# Substitutions in an antibody Fv directed at an RloB domain-containing protein

The target is an RloB domain-containing protein from Bacteroidota, and the sequence used may represent a single domain. The site combines helical surfaces, a short strand and adjoining loops.

Target sequence: MMKKNEKLLNINVEPKLPQKKILSEQYKMVTELAKESEKVFWIIDFDNINKETRETKKGNKTPLQELKEFYDKTPDNTIIIINNPCLEFWFLLHYEPTLKYFATYADIKKELKKHLSDYEKTEKYFKNSRQDIYQHLKPNLATAINNAILTGSFDFKNTHKGLSEMHIVFNKLGLN

Starting Fv: VH: EVQLVESGGGLVKPGGSLKLSCAASGFTSSNKKLSWVRQTPEKRLEWVAMIFSNGSTKYYPDSVKGRFTISRDNAKNTLYLQMSSLRSEDTAMYYCARLGQLDYFDYWGQGTLVTVSS VL: DIQMTQSPASQSASLGESVTITCLASQTIFMLLAWYQQKPGKSPQLLIYATANLHDGVPSRFSGSGSGTKFSFKISSLQAEDFVSYYCQQGLDDTITFGGGTKLEIK

Co-folded model of the target and the binder:
Amino acid sequence: MMKKNEKLLNINVEPKLPQKKILSEQYKMVTELAKESEKVFWIIDFDNINKETRETKKGNKTPLQELKEFYDKTPDNTIIIINNPCLEFWFLLHYEPTLKYFATYADIKKELKKHLSDYEKTEKYFKNSRQDIYQHLKPNLATAINNAILTGSFDFKNTHKGLSEMHIVFNKLGLN
Amino acid sequence: EVQLVESGGGLVKPGGSLKLSCAASGFTSSNKKLSWVRQTPEKRLEWVAMIFSNGSTKYYPDSVKGRFTISRDNAKNTLYLQMSSLRSEDTAMYYCARLGQLDYFDYWGQGTLVTVSS
Amino acid sequence: DIQMTQSPASQSASLGESVTITCLASQTIFMLLAWYQQKPGKSPQLLIYATANLHDGVPSRFSGSGSGTKFSFKISSLQAEDFVSYYCQQGLDDTITFGGGTKLEIK
């Protein structure tokens, strides 16, 4: 299927976005990447948006409002992918189905370590070949995709639900 | 308010040509994929063309490839469909439609009728 | 091309009943399915995207489910305005295809 349309797919698989940039700066970087790529996935951890929305002075535009505007503004070869609270929820879905709401990274990390006892969000952990997270996760990818589908899609009217839209990345790339 | 308004439909003989227009308003059209979808007299829906916001990335089904050309003018918020070598099976109501990020049609125009008959 | 087989082609039901419409894809489309409503003389309107997500303003009596190749669309507690036509659509590839449609008629 994908090879029949191969003139249409030039996929950049590198993580390009710094985790610490505010949403408007992420949008700028994503927009520039979209000019060079056939498809861009903008993967967003919702916990930071949720926290900053609660901290926004009344009367100012919240990060949640800004995110909604970006659904209209992002280039049409770009797909916004939400993880609530964060990417670690996607990792958790490799081991168990859940819709449980986790407010923070610390909450989800505790649950994830029940399956990946040495898990750390560090460059050293992700590059350690003995602890290569890809090798731990790959056997359960089909399960994770199915579990993520059951979490549904991000809904601005219901943000107190654990979810991962990462399954869309695999679906749009034709990967199972 | 999102609006899509088609024009340019009419009666044309087989082998003829026709150009459809769609005026878009109420959204930033320069950031959205736009499409033409037709509905035959038998009420079958058929996608016939899609164009990305860059104006150069375009897709067609085999049934119209080589005969139809989709184009857009982002400065005028207008979508076009140039149809040539028209056949009787091209008779349909032609809708202009906007695509969301997962290729669903979230807004549709009212349609313009094209009849191909001798 | 991915073929979408929609059934039934027509169905009768009474006010307040529930109905289910099915779409079968010729190959997996994962969850990338949408449902549309079309009233007579009007253009189609989006009801459901990504299998189960309601489009803004769509009543909760509409629901969708499924994955892979088999998908269902359900209307609970049918209202008078629901007796119109419905179409499914796959959005996996750049070759978009629709189901053949289902006309829902009041008994």

All structures and binding effects described here are computed, with no experimental measurement behind them. Binder residues are marked HC (heavy chain) or LC (light chain), and unmarked residues belong to the target. Numbering is sequential along each chain and follows no antibody scheme.

In the starting model, the HC loops meet the target between Y71 and I80 and also reach I168 and K172, while the LC lies against the helix bearing H167 and N171. Each variant is built from and compared with the reference, the best design so far.

## 1. LC M31N

With LC M31N, in CDR-L1, computed binding goes up. Methionine rests against H167 and I168, whereas asparagine hydrogen-bonds to S153 and H167, suggesting that this spot suits a small polar group. Elsewhere, LC N53 gains contacts with the S153 backbone and D155, and LC D56 forms a salt bridge with K68, although the LC G91 backbone loses its bond to K172. This variant becomes the reference.

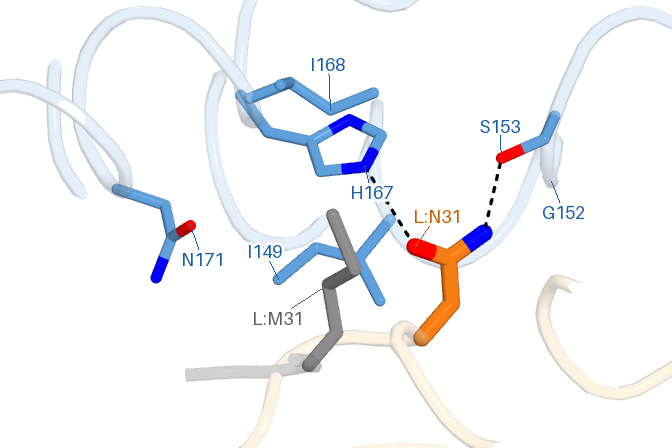
LC M31N near S153, H167 and I168, with the old side chain in gray, the new one in orange and target residues in blue. These views use one predicted model apiece and draw its polar contacts as dashes; the text counts only contacts that most of the models share.

## 2. HC K33D

The CDR-H1 variant HC K33D scores far below the reference. The lysine lies against D76 and hydrogen-bonds to it through its backbone. The variant cannot be placed reliably on the target, so its contacts are unknown, but repulsion between the new carboxylate and D76 is a plausible cause.

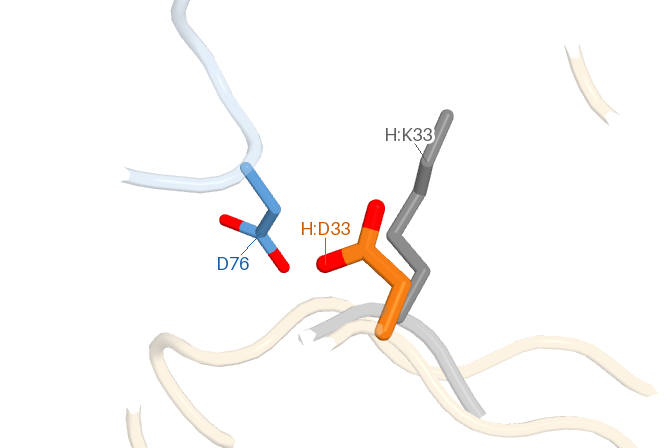
HC K33D beside D76, with the variant overlaid on the earlier design's pose.

## 3. HC S53I

Predicted binding is greatly reduced by HC S53I, in CDR-H2. Serine hydrogen-bonds to D76 through both its backbone and its hydroxyl. Isoleucine replaces that hydroxyl with branched hydrocarbon, probably a poor neighbor for a carboxylate, though no dependable model of the complex emerges to show this.

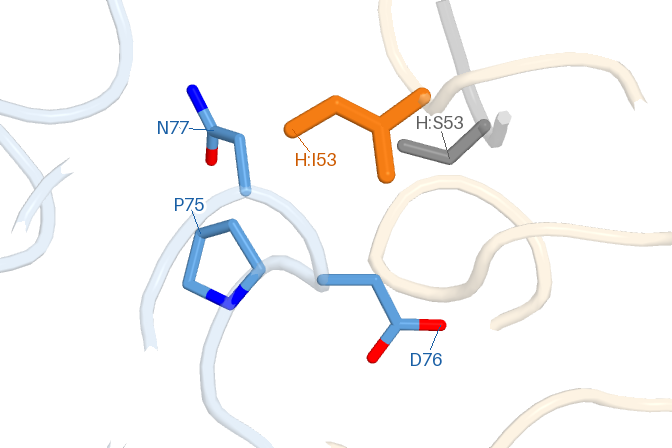
HC S53I with P75, D76 and N77.

## 4. HC N31L

The modelled interface improves with HC N31L, in CDR-H1. Asparagine hydrogen-bonds to the backbone of D72 and K73; leucine instead rests on K73 and makes a main-chain hydrogen bond with the D76 backbone. HC T28 now bonds to D72 and touches D72 and K73, while HC K32 gives up its salt bridge and hydrogen bond to D72. The loop appears to settle into a better overall fit, and the substitution is carried forward.

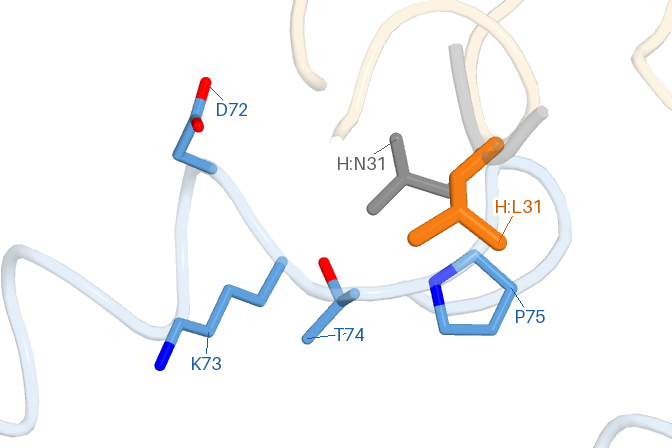
HC N31L alongside the target segment from D72 to P75.

## 5. HC R98K

Computed binding goes down with HC R98K, at the base of CDR-H3. Arginine forms a salt bridge with D72, but lysine finds no stable partner. HC T28 also loses its contacts, despite gains for HC L31 and HC K32. Since the charge is preserved, arginine's reach or its broad guanidinium group probably matters.

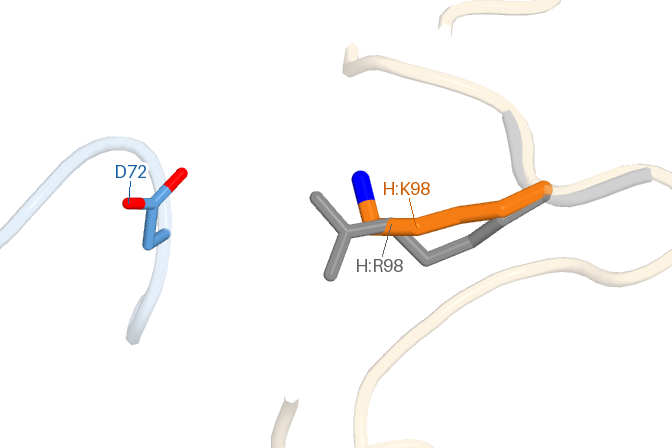
HC R98K next to D72.

## 6. HC L31Y

HC L31Y places an aromatic ring in CDR-H1, and the modelled interface deteriorates sharply. Tyrosine still touches K73, but the main-chain bond to D76 disappears, along with the HC T28 contacts to D72 and K73. The ring may be too bulky for the loop arrangement that leucine allows.

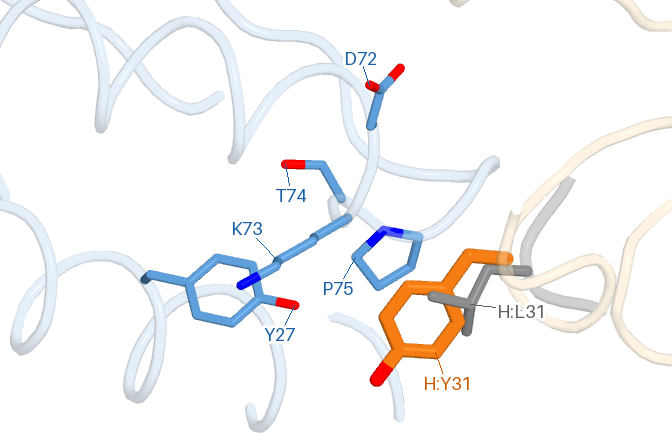
HC L31Y with target Y27 and the segment from D72 to P75.

## 7. LC N53Y

In CDR-L2, LC N53Y greatly reduces predicted binding. Asparagine hydrogen-bonds to the backbone of S153 and F154 and touches D155. Tyrosine keeps the S153 bond and D155 contact, adds packing against G152 and S153, and bonds to K161, but loses the F154 bond. LC N31 gains I149 while releasing S153, and LC L54 and LC D56 both lose K157. The added contacts apparently cannot repay the disturbance to this polar network.

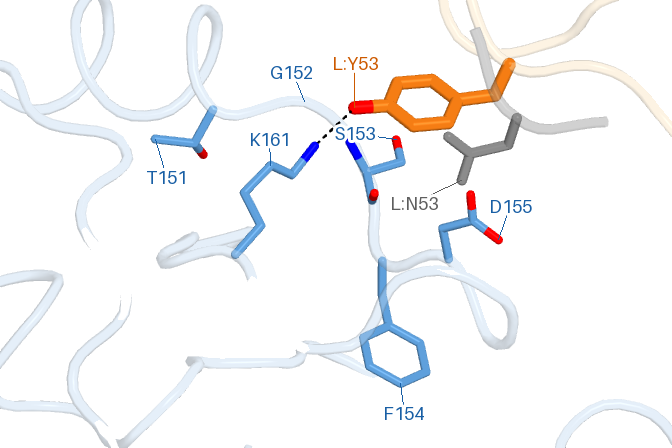
LC N53Y with G152, S153, F154, D155 and K161.

## 8. HC Y59P

HC Y59P, in CDR-H2, leaves predicted binding essentially unchanged. Neither tyrosine nor proline makes a persistent contact with the target, which may explain the tolerance for such a different residue. The reference keeps tyrosine.

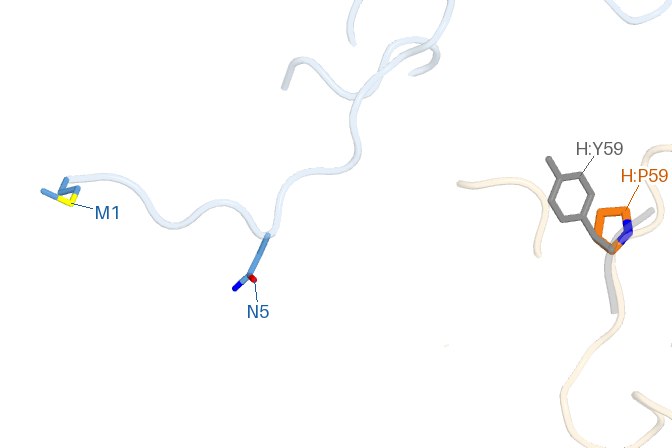
HC Y59P with target M1 and N5.

## 9. LC G91E

The variant carrying LC G91E in CDR-L3 scores below the reference. Glycine and glutamate alike only graze K172, and no salt bridge forms. On the other chain, HC T28 loses its packing against D72 and K73, while HC K32 gains a bond to the D72 backbone. The local contacts do not explain the decline.

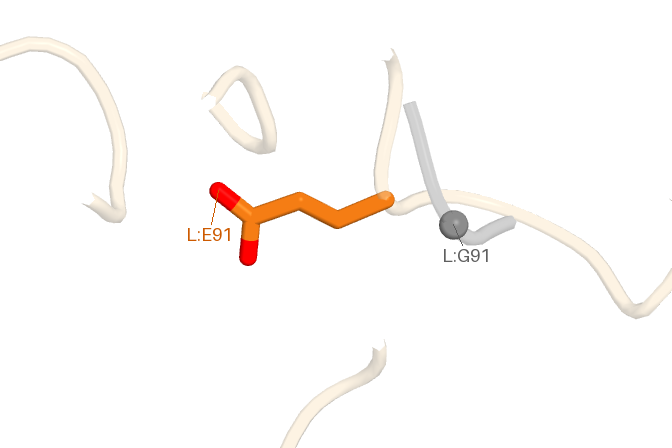
LC G91E, with no target residue near enough to be drawn.

## 10. HC L31M

With HC L31M, in CDR-H1, computed binding goes down. Methionine preserves the main-chain bond to D76 but lies against P75 instead of K73. HC K32 gains a bond to the D72 backbone, and HC T28 loses its contacts. Hydrophobicity alone seems insufficient, and leucine's shape may help hold HC T28 against the target.

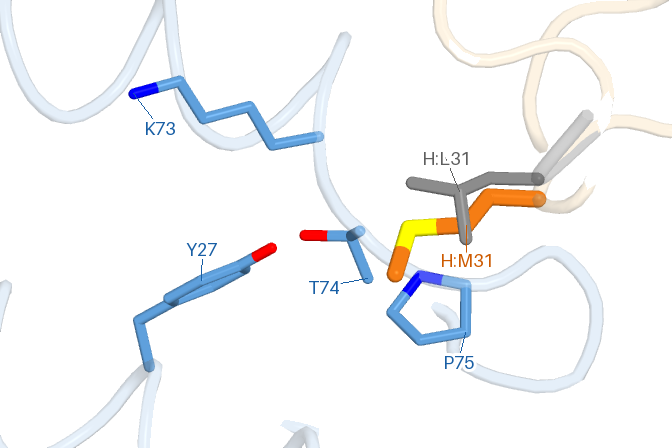
HC L31M with target Y27, K73, T74 and P75.

## 11. LC N53R

The modelled interface deteriorates when CDR-L2 carries LC N53R. Arginine retains the F154 backbone bond and the D155 contact but loses the bond to S153. As with tyrosine, LC L54 and LC D56 let go of K157, suggesting that a larger residue here displaces its neighbors.

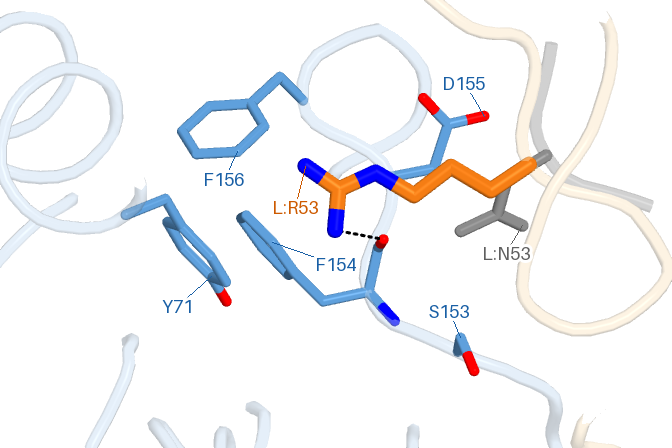
LC N53R with Y71 and the segment from S153 to F156.

## 12. HC S53K

Computed binding drops steeply with HC S53K, in CDR-H2. The serine hydroxyl that bonds to D76 is removed, and the variant's placement on the target is uncertain. Lysine could in principle pair with aspartate, so this result and that of isoleucine suggest a need for a small hydrogen-bonding residue.

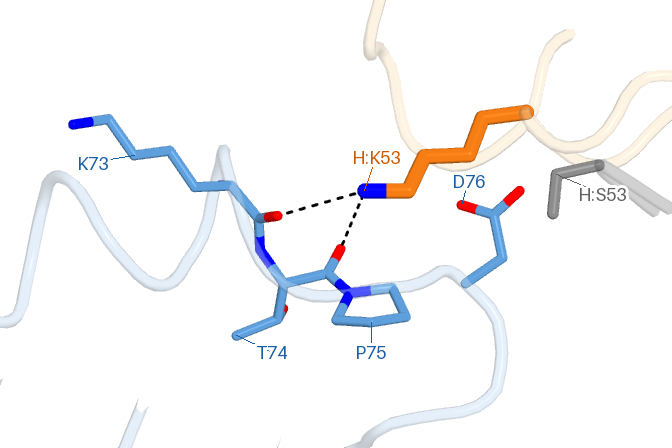
HC S53K beside the segment from K73 to D76.

## 13. LC F30M

Predicted binding is improved by LC F30M, in CDR-L1. Phenylalanine contacts I149, N171 and N176; methionine keeps I149 and N171 and exchanges N176 for H167. HC L31 also gains contact with P75. A flexible chain may follow this helical surface better than a rigid ring does. The variant becomes the reference.

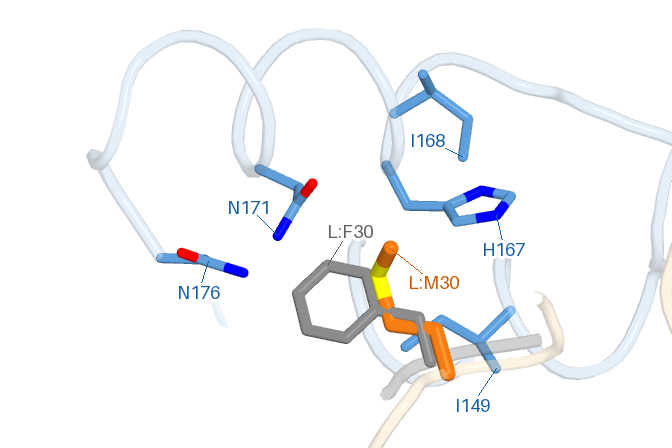
LC F30M among I149, H167, I168, N171 and N176.

## 14. LC N31L

LC N31L, in CDR-L1, scores below the reference. Leucine keeps the contact with G152 and adds I149, but its side chain cannot hydrogen-bond to S153 or H167. In addition, LC M30 loses H167, LC N53 loses its bond to S153, and HC L31 loses P75. Asparagine's advantage over both leucine and methionine probably lies in its polar amide.

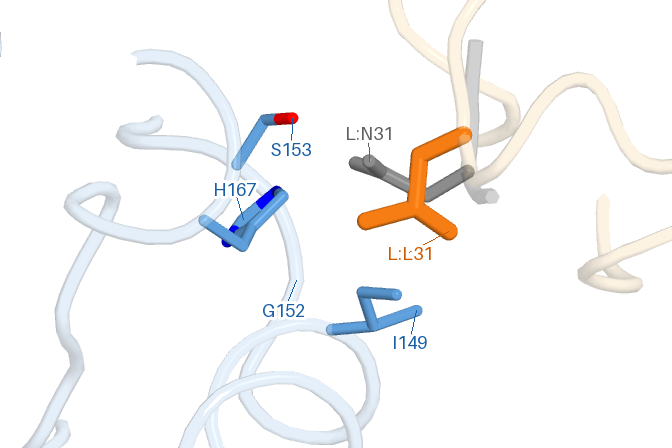
LC N31L with I149, G152, S153 and H167.

## 15. LC M30L

Computed binding holds about level with LC M30L, in CDR-L1. Leucine touches I149, H167 and N171 just as methionine does, so either nonaromatic hydrophobic residue seems to fit. The reference retains methionine.

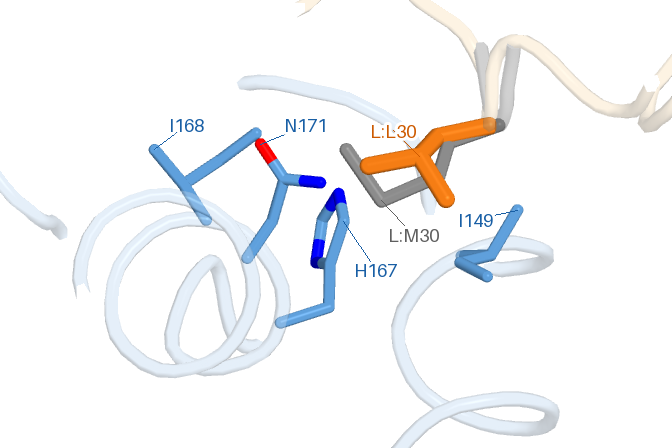
LC M30L among I149, H167, I168 and N171.

## The final design and the target's preferences

The best design combines HC N31L, LC F30M and LC M31N, and its predicted binding is greatly improved over the starting Fv, with a confidently modelled interface.

Final Fv: VH: EVQLVESGGGLVKPGGSLKLSCAASGFTSSLKKLSWVRQTPEKRLEWVAMIFSNGSTKYYPDSVKGRFTISRDNAKNTLYLQMSSLRSEDTAMYYCARLGQLDYFDYWGQGTLVTVSS VL: DIQMTQSPASQSASLGESVTITCLASQTIMNLLAWYQQKPGKSPQLLIYATANLHDGVPSRFSGSGSGTKFSFKISSLQAEDFVSYYCQQGLDDTITFGGGTKLEIK

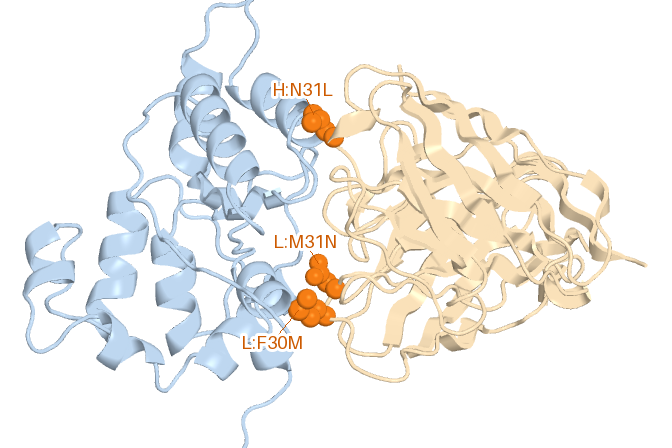
The final complex, with the target in pale blue, the binder in pale orange and the side chains changed by HC N31L, LC F30M and LC M31N as orange spheres.

On the heavy chain, the predictions favor close complementarity to the acidic D72 and D76: arginine at HC 98 for the salt bridge to D72, and lysine at HC 33 and a small hydroxyl-bearing serine at HC 53 beside D76. Leucine is preferred at HC 31, against K73 and P75. HC T28, K32, F52 and Q101, all on the binder, also contact this half of the site, but alternatives to them are untested.

On the light chain, the predictions favor methionine or leucine at LC 30, against I149, H167 and N171. They favor compact amides at LC 31 and LC 53, bonding to S153, H167 and the F154 backbone while LC L54 and LC D56 hold K157.

They disfavor acidic residues at HC 33 and LC 91, larger side chains at HC 53 and LC 53, tyrosine or methionine at HC 31, lysine at HC 98, and hydrophobic residues at LC 31.